Target, a DUF6870 domain-containing protein from Clostridia (possibly just one domain of it): MMTAEEMKAVDIRTVNRDELVDIRDVVIDQDAPKEEKIKSFMRQIRNPYCFKVGNVVVKTTFADTDATLDDRLEHYLRNK

Starting antibody Fv: VH: QVQLVQSGGGLVKPGGSLRLSCAASGFTFSNNGMSWIRQAPGKGLEWVSDISYDGGETEYADFVKGRLTISRDNVKNSMYLHMNSLRVEDTAVYYCARINQFSSVWGQGTLVTVSA VL: EIVMTQSPGTLSLSPGETATLSCRASQMVNKYHVAWYQQRRGQAPRLLIYGASRRYTDTPDRFRGSGSGTDFILTISRLEPEDFAVYYCQYQHEGPATFGQGTKLEIK

The site lay mostly within the target's first nineteen residues: the N-terminus, a helix carrying E5, E6 and A9, a loop from V10 to N16, and a helical stretch from R17 to E19. Target K59, on a strand, also belonged to it. Numbering runs sequentially along each chain and follows no antibody scheme. All structures and binding outcomes here were predicted by computer, not measured.

In the starting model, heavy-chain CDR-H1 and CDR-H2 met target N16 to D18, while CDR-H3 reached target M2 and E6. The light-chain loops contacted target M1, E5, E6, A9 and D11. Each step made one mutation in the reference, meaning the best design up to that point.

Step 1 changed light-chain H to Y at position 93, in CDR-L3, and was expected to enhance affinity. The histidine had rested against target D11. Tyrosine kept that contact and added a hydrogen bond to target K59. Elsewhere, heavy-chain N100 gained a hydrogen bond to the backbone of target T14, and heavy-chain F102 met target E6. The larger ring may have seated the Fv better, though this step alone could not separate the ring's role from the hydroxyl's. This design became the reference.

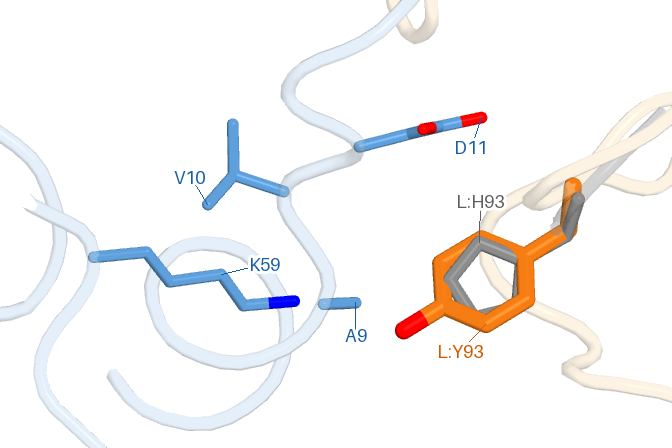
Light-chain H to Y at position 93, with the old side chain gray, the new one orange, and target A9, V10, D11 and K59 blue. The close-ups each come from a single predicted structure, whose polar contacts are dashed; the discussion ignores those that don't recur across predictions.

In step 2, light-chain Y to L at position 93 was expected to reduce affinity. Leucine still lay against target D11 but could not hydrogen bond to target K59. Either the missing bond or the loss of a flat aromatic face could have been responsible, so being hydrophobic was apparently not enough. Tyrosine stayed.

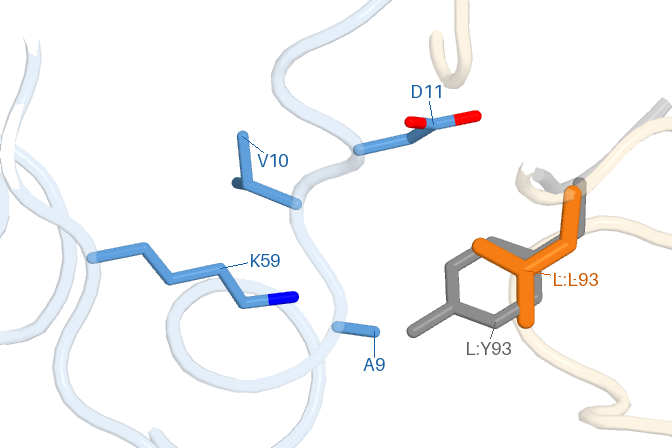
Light-chain Y to L at position 93, beside target A9, V10, D11 and K59.

Step 3 took light-chain N to F at position 30, in CDR-L1, and predicted affinity fell. The asparagine had only grazed target A9. Phenylalanine reached target F62, but heavy-chain Q101 lost its hydrogen bond to the backbone of target E6. The new hydrophobic contact may have come at the price of a shifted fit along the helix, and the mutation was dropped.

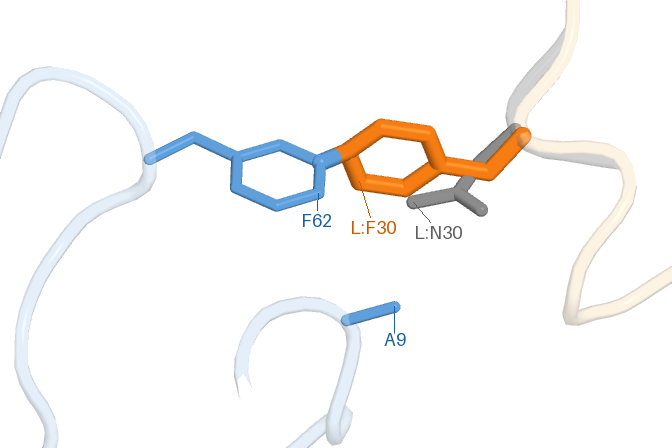
Light-chain N to F at position 30, with target A9 and F62.

Heavy-chain N to Y at position 31, in CDR-H1, was step 4, and it was expected to reduce affinity greatly. Both residues lay against target R17 and D18 and made a backbone-to-backbone hydrogen bond with that arginine. Only asparagine also hydrogen bonded to target D18. Its short amide probably suited the aspartate in a way that a long, rigid phenol could not. The reference kept asparagine.

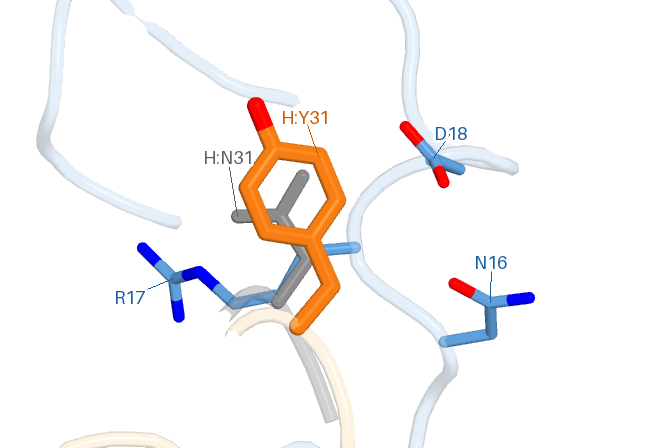
Heavy-chain N to Y at position 31, near target N16, R17 and D18.

Step 5, light-chain G to N at position 95 in CDR-L3, left expected affinity about the same. Each residue made only glancing contact with target R13, so the added amide found no real partner. Light-chain Q92 came to rest against target T14 without evident benefit, and glycine was retained.

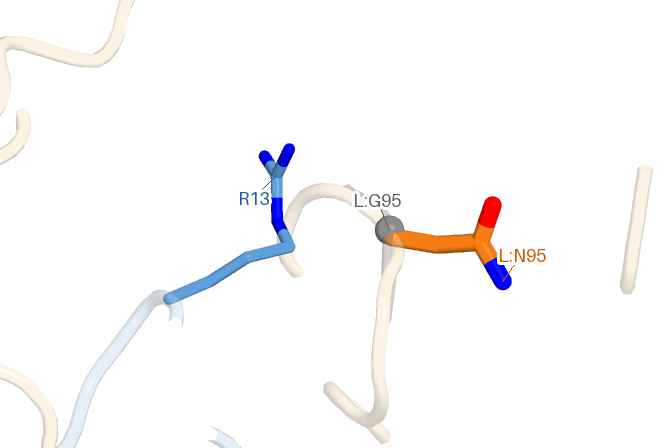
Light-chain G to N at position 95, with target R13.

Step 6 changed heavy-chain F to D at position 102, in CDR-H3, which was expected to reduce affinity. The ring had leaned on target M2 and E6. Aspartate gave up those contacts and put a negative charge near target E19. Heavy-chain N32 also lost its hold on target N16, and heavy-chain Q101 its bond to the target E6 backbone. Lost packing and charge repulsion plausibly both contributed. Phenylalanine remained.

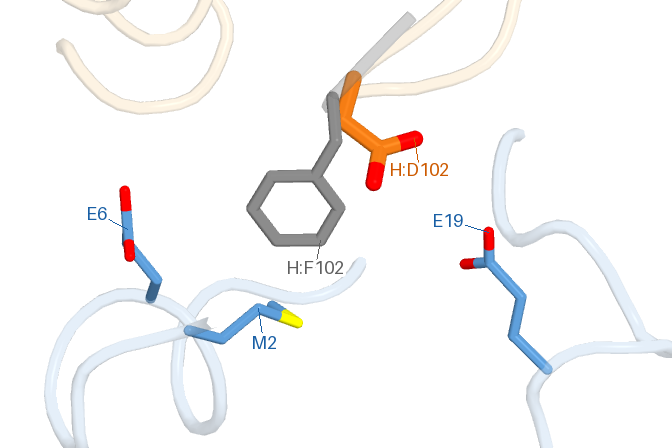
Heavy-chain F to D at position 102, among target M2, E6 and E19.

With heavy-chain T to Y at position 28, in CDR-H1, step 7 lowered predicted affinity. Threonine had hydrogen bonded to target D18, whereas tyrosine merely lay against it. Both carry a hydroxyl, but tyrosine holds it much farther from the backbone, presumably out of position for this carboxylate. The mutation was not kept.

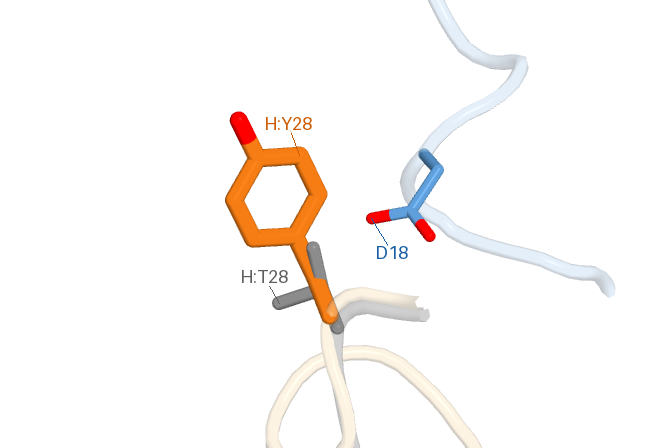
Heavy-chain T to Y at position 28, next to target D18.

Step 8 swapped heavy-chain Y to H at position 53, in CDR-H2, and was expected to leave affinity essentially unchanged. Either ring sat against target R17. Flat side chains often pair well with arginine, and the smaller ring seemed adequate for that contact. With nothing gained, tyrosine stayed in the reference.

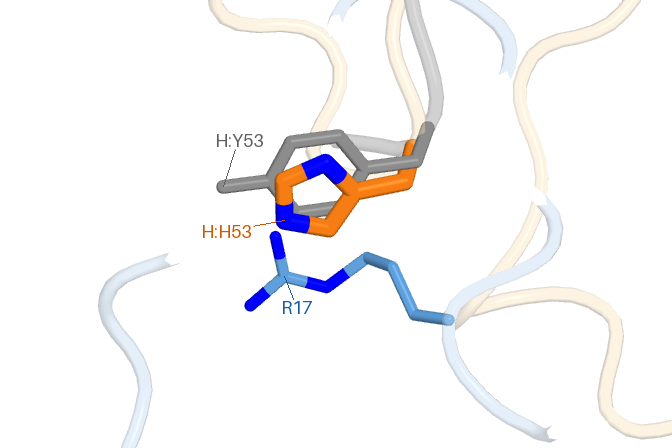
Heavy-chain Y to H at position 53, alongside target R17.

In step 9, light-chain Y to F at position 93 made little difference to expected affinity. Phenylalanine kept the contact with target D11 and, lacking the hydroxyl, lost the bond to target K59. That bond therefore seemed dispensable, and leucine's earlier shortfall more likely reflected the missing aromatic ring. The reference still carried tyrosine.

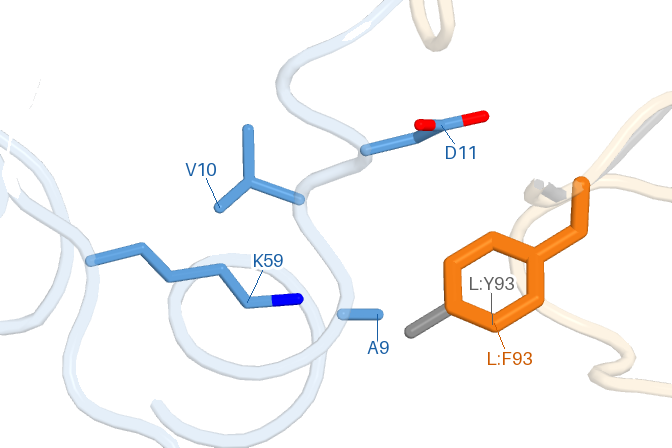
Light-chain Y to F at position 93, with target A9, V10, D11 and K59.

Step 10, light-chain Y to D at position 93, was expected to reduce affinity sharply. The contacts with target D11 and K59 gave way to a carboxylate close to target D11, where repulsion was likely. Heavy-chain Q101 and F102 gained contacts with target V10, and the light-chain E94 backbone bonded to target R13, but these evidently did not compensate. The mutation was discarded.

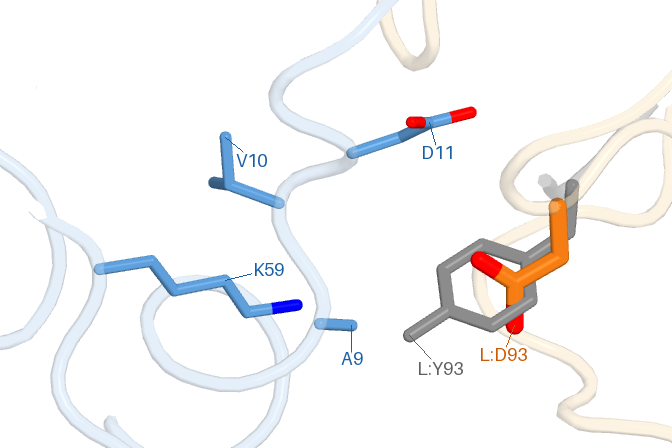
Light-chain Y to D at position 93, near target A9, V10, D11 and K59.

Step 11 made heavy-chain N to H at position 32, in CDR-H1, and a large drop in affinity was predicted. Histidine preserved the asparagine's hydrogen bond and close contact with target N16, and even added a bond to target D18. However, hydrogen bonds vanished between heavy-chain T28 and target D18, between the backbones of heavy-chain N31 and target R17, and between heavy-chain N100 and the target T14 backbone. The bulkier ring appeared to win its new bond by disturbing the surrounding network, and asparagine stayed.

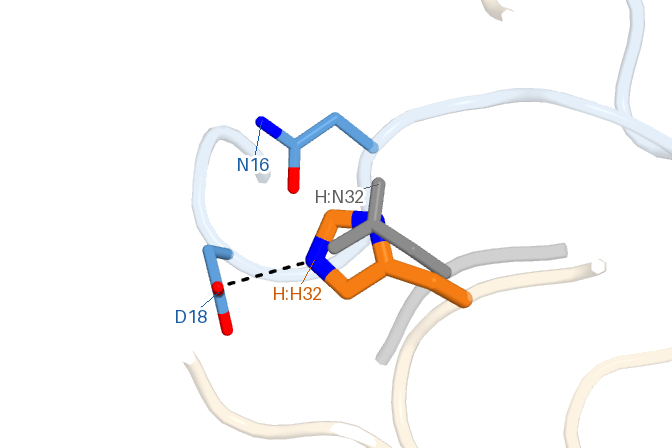
Heavy-chain N to H at position 32, with target N16 and D18.

Light-chain Y to I at position 93, in step 12, was expected to reduce affinity severely. Where tyrosine had engaged target D11 and K59, this variant gave no reliable arrangement of the complex, so its contacts could not be read. A beta-branched side chain may be a poor substitute for a flat ring here. The reference was unchanged.

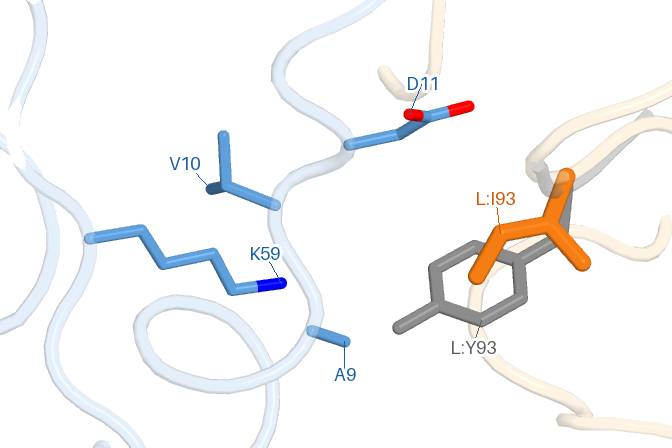
Light-chain Y to I at position 93, shown with target A9, V10, D11 and K59.

Step 13 changed heavy-chain N to R at position 31, and expected affinity fell steeply. Asparagine had fitted against target R17 and D18, but the arginine variant could not be placed on the target with confidence. Although a positive charge might seem suited to target D18, the long side chain would also have been near target R17. Bulk or repulsion were possible causes, with no contacts to confirm either. Asparagine was retained.

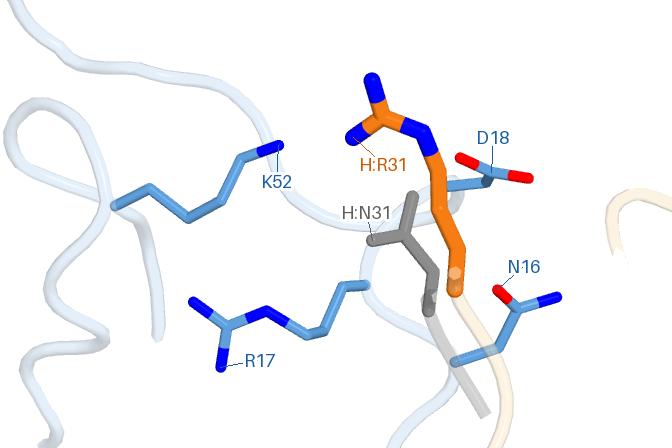
Heavy-chain N to R at position 31, with target N16, R17, D18 and K52.

For step 14, light-chain Y to Q at position 32 in CDR-L1, no appreciable change in affinity was expected. Glutamine covered target E5, E6 and A9 as tyrosine had, and light-chain Q92 picked up a contact with target T14. This face of the helix apparently did not require an aromatic partner. The mutation was not carried forward.

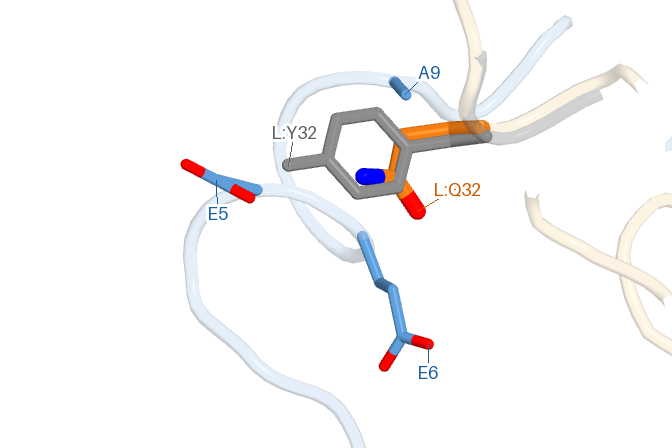
Light-chain Y to Q at position 32, beside target E5, E6 and A9.

Step 15, light-chain N to K at position 30, was expected to reduce affinity. The faint contact with target A9 disappeared, and lysine found no lasting partner. Heavy-chain Q101 and F102 both lost their contacts with target E6. Phenylalanine at this position had also cost the heavy-chain Q101 bond, suggesting that the asparagine supported the fit indirectly. It stayed in place.

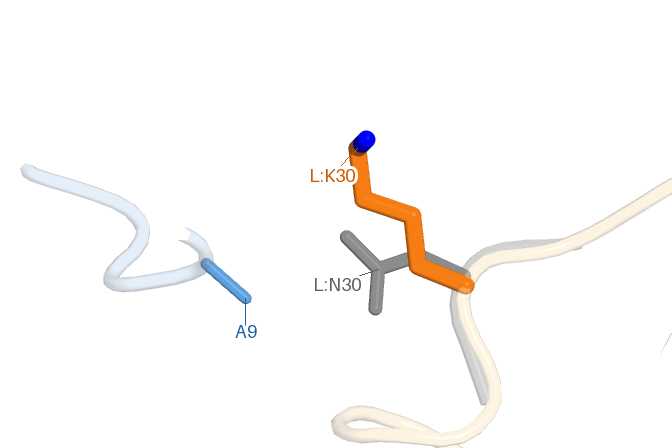
Light-chain N to K at position 30, with target A9.

Step 16 changed heavy-chain G to F at position 33, in CDR-H1, and was expected to enhance affinity. Glycine had made no consistent contact, whereas the ring lay against target R13 and T14. Heavy-chain Y53 also gained contact with target R13 and hydrogen bonds to the backbone of target I12 and R13, although heavy-chain N100 lost its bond to the target T14 backbone. Phenylalanine probably filled unused space and helped settle the target loop against CDR-H2. This design became the reference, with light-chain Y93 carried along.

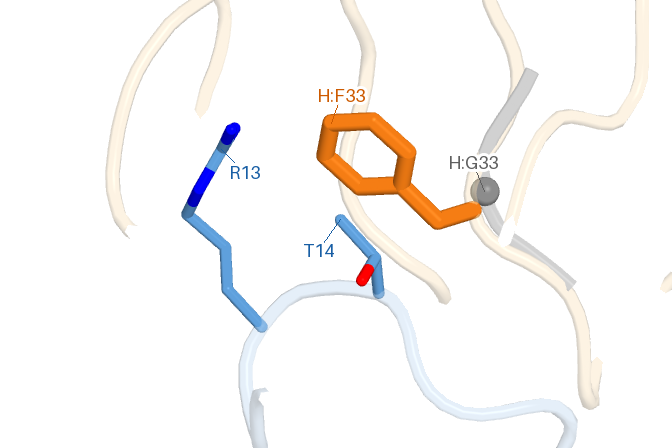
Heavy-chain G to F at position 33, next to target R13 and T14.

In step 17, light-chain P to R at position 96, in CDR-L3, was predicted to be roughly neutral for affinity. Neither residue touched the target consistently. Heavy-chain Y53 and N100 gained contact with target T14, and heavy-chain Q101 bonded to the target V10 backbone, while light-chain Y93 and E94 lost their contacts with target D11. These shifts may have cancelled out. Proline was kept.

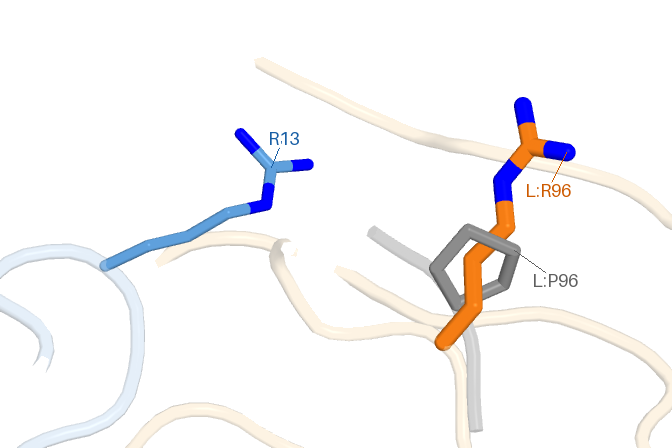
Light-chain P to R at position 96, with target R13.

Step 18, light-chain E to R at position 94 in CDR-L3, left expected affinity about where it was. The hydrogen bond to target D11 came from the antibody backbone, which would explain why it survived the charge reversal. Arginine came close to the similarly charged target K59 without an evident net cost. The reference kept glutamate.

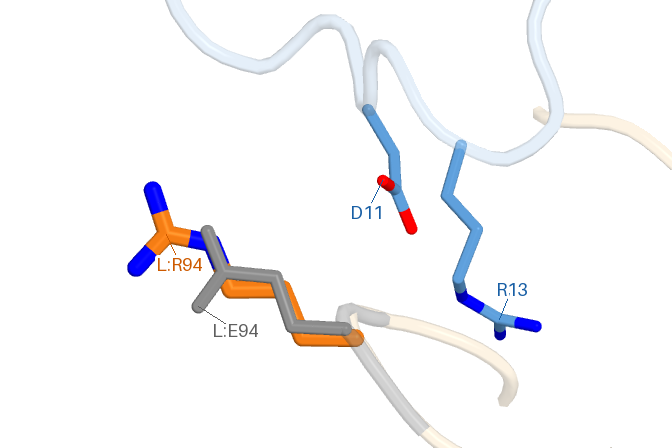
Light-chain E to R at position 94, near target D11 and R13.

The best design overall combined light-chain H to Y at position 93 with heavy-chain G to F at position 33. Together they were expected to enhance affinity greatly over the start, although the modelled interface was only moderately confident.

Final Fv: VH: QVQLVQSGGGLVKPGGSLRLSCAASGFTFSNNFMSWIRQAPGKGLEWVSDISYDGGETEYADFVKGRLTISRDNVKNSMYLHMNSLRVEDTAVYYCARINQFSSVWGQGTLVTVSA VL: EIVMTQSPGTLSLSPGETATLSCRASQMVNKYHVAWYQQRRGQAPRLLIYGASRRYTDTPDRFRGSGSGTDFILTISRLEPEDFAVYYCQYQYEGPATFGQGTKLEIK

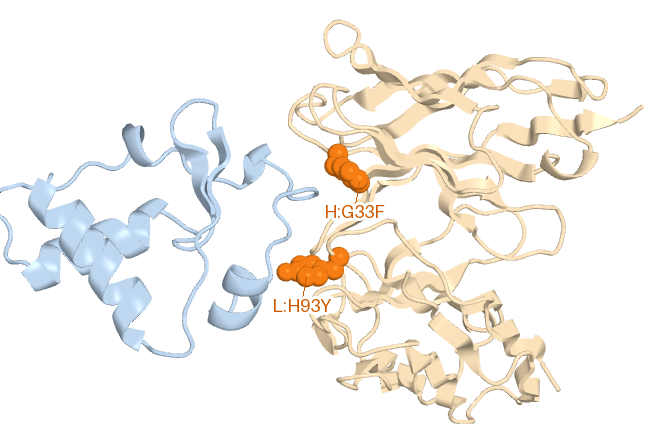
The whole final complex, with the target pale blue, the Fv pale orange, and the side chains that differ from the start as orange spheres.

The predictions favored aromatic rings along the target's D11 to T14 loop. Against target D11, light-chain position 93 did best with tyrosine or phenylalanine, less well with histidine or leucine, and far worse with isoleucine or aspartate. Its bond to target K59 seemed optional and was absent from the final model. Heavy-chain position 33 favored phenylalanine over glycine against target R13 and T14. Nearby in the final model, heavy-chain D50 formed a salt bridge with target R13, and heavy-chain Y53 bonded to the backbone of target I12, R13 and V15.

At target N16 to D18, the predictions favored small hydrogen-bonding side chains: heavy-chain T28, N31 and N32. Every larger replacement tried there lowered expected affinity. Toward the target's N-terminus, they favored keeping hydrophobic heavy-chain F102 against target M2 and asparagine at light-chain position 30, while light-chain position 32 accepted tyrosine or glutamine. Heavy-chain Q101 and light-chain H33 and R54 bonded to the target backbone in this region but were never varied. The mutations tried at light-chain positions 94 to 96 mattered little. The main things to avoid, by these predictions, were acidic side chains near target D11 or E19, extra bulk in the polar part of CDR-H1, and new contacts gained at the expense of established hydrogen bonds around target D18.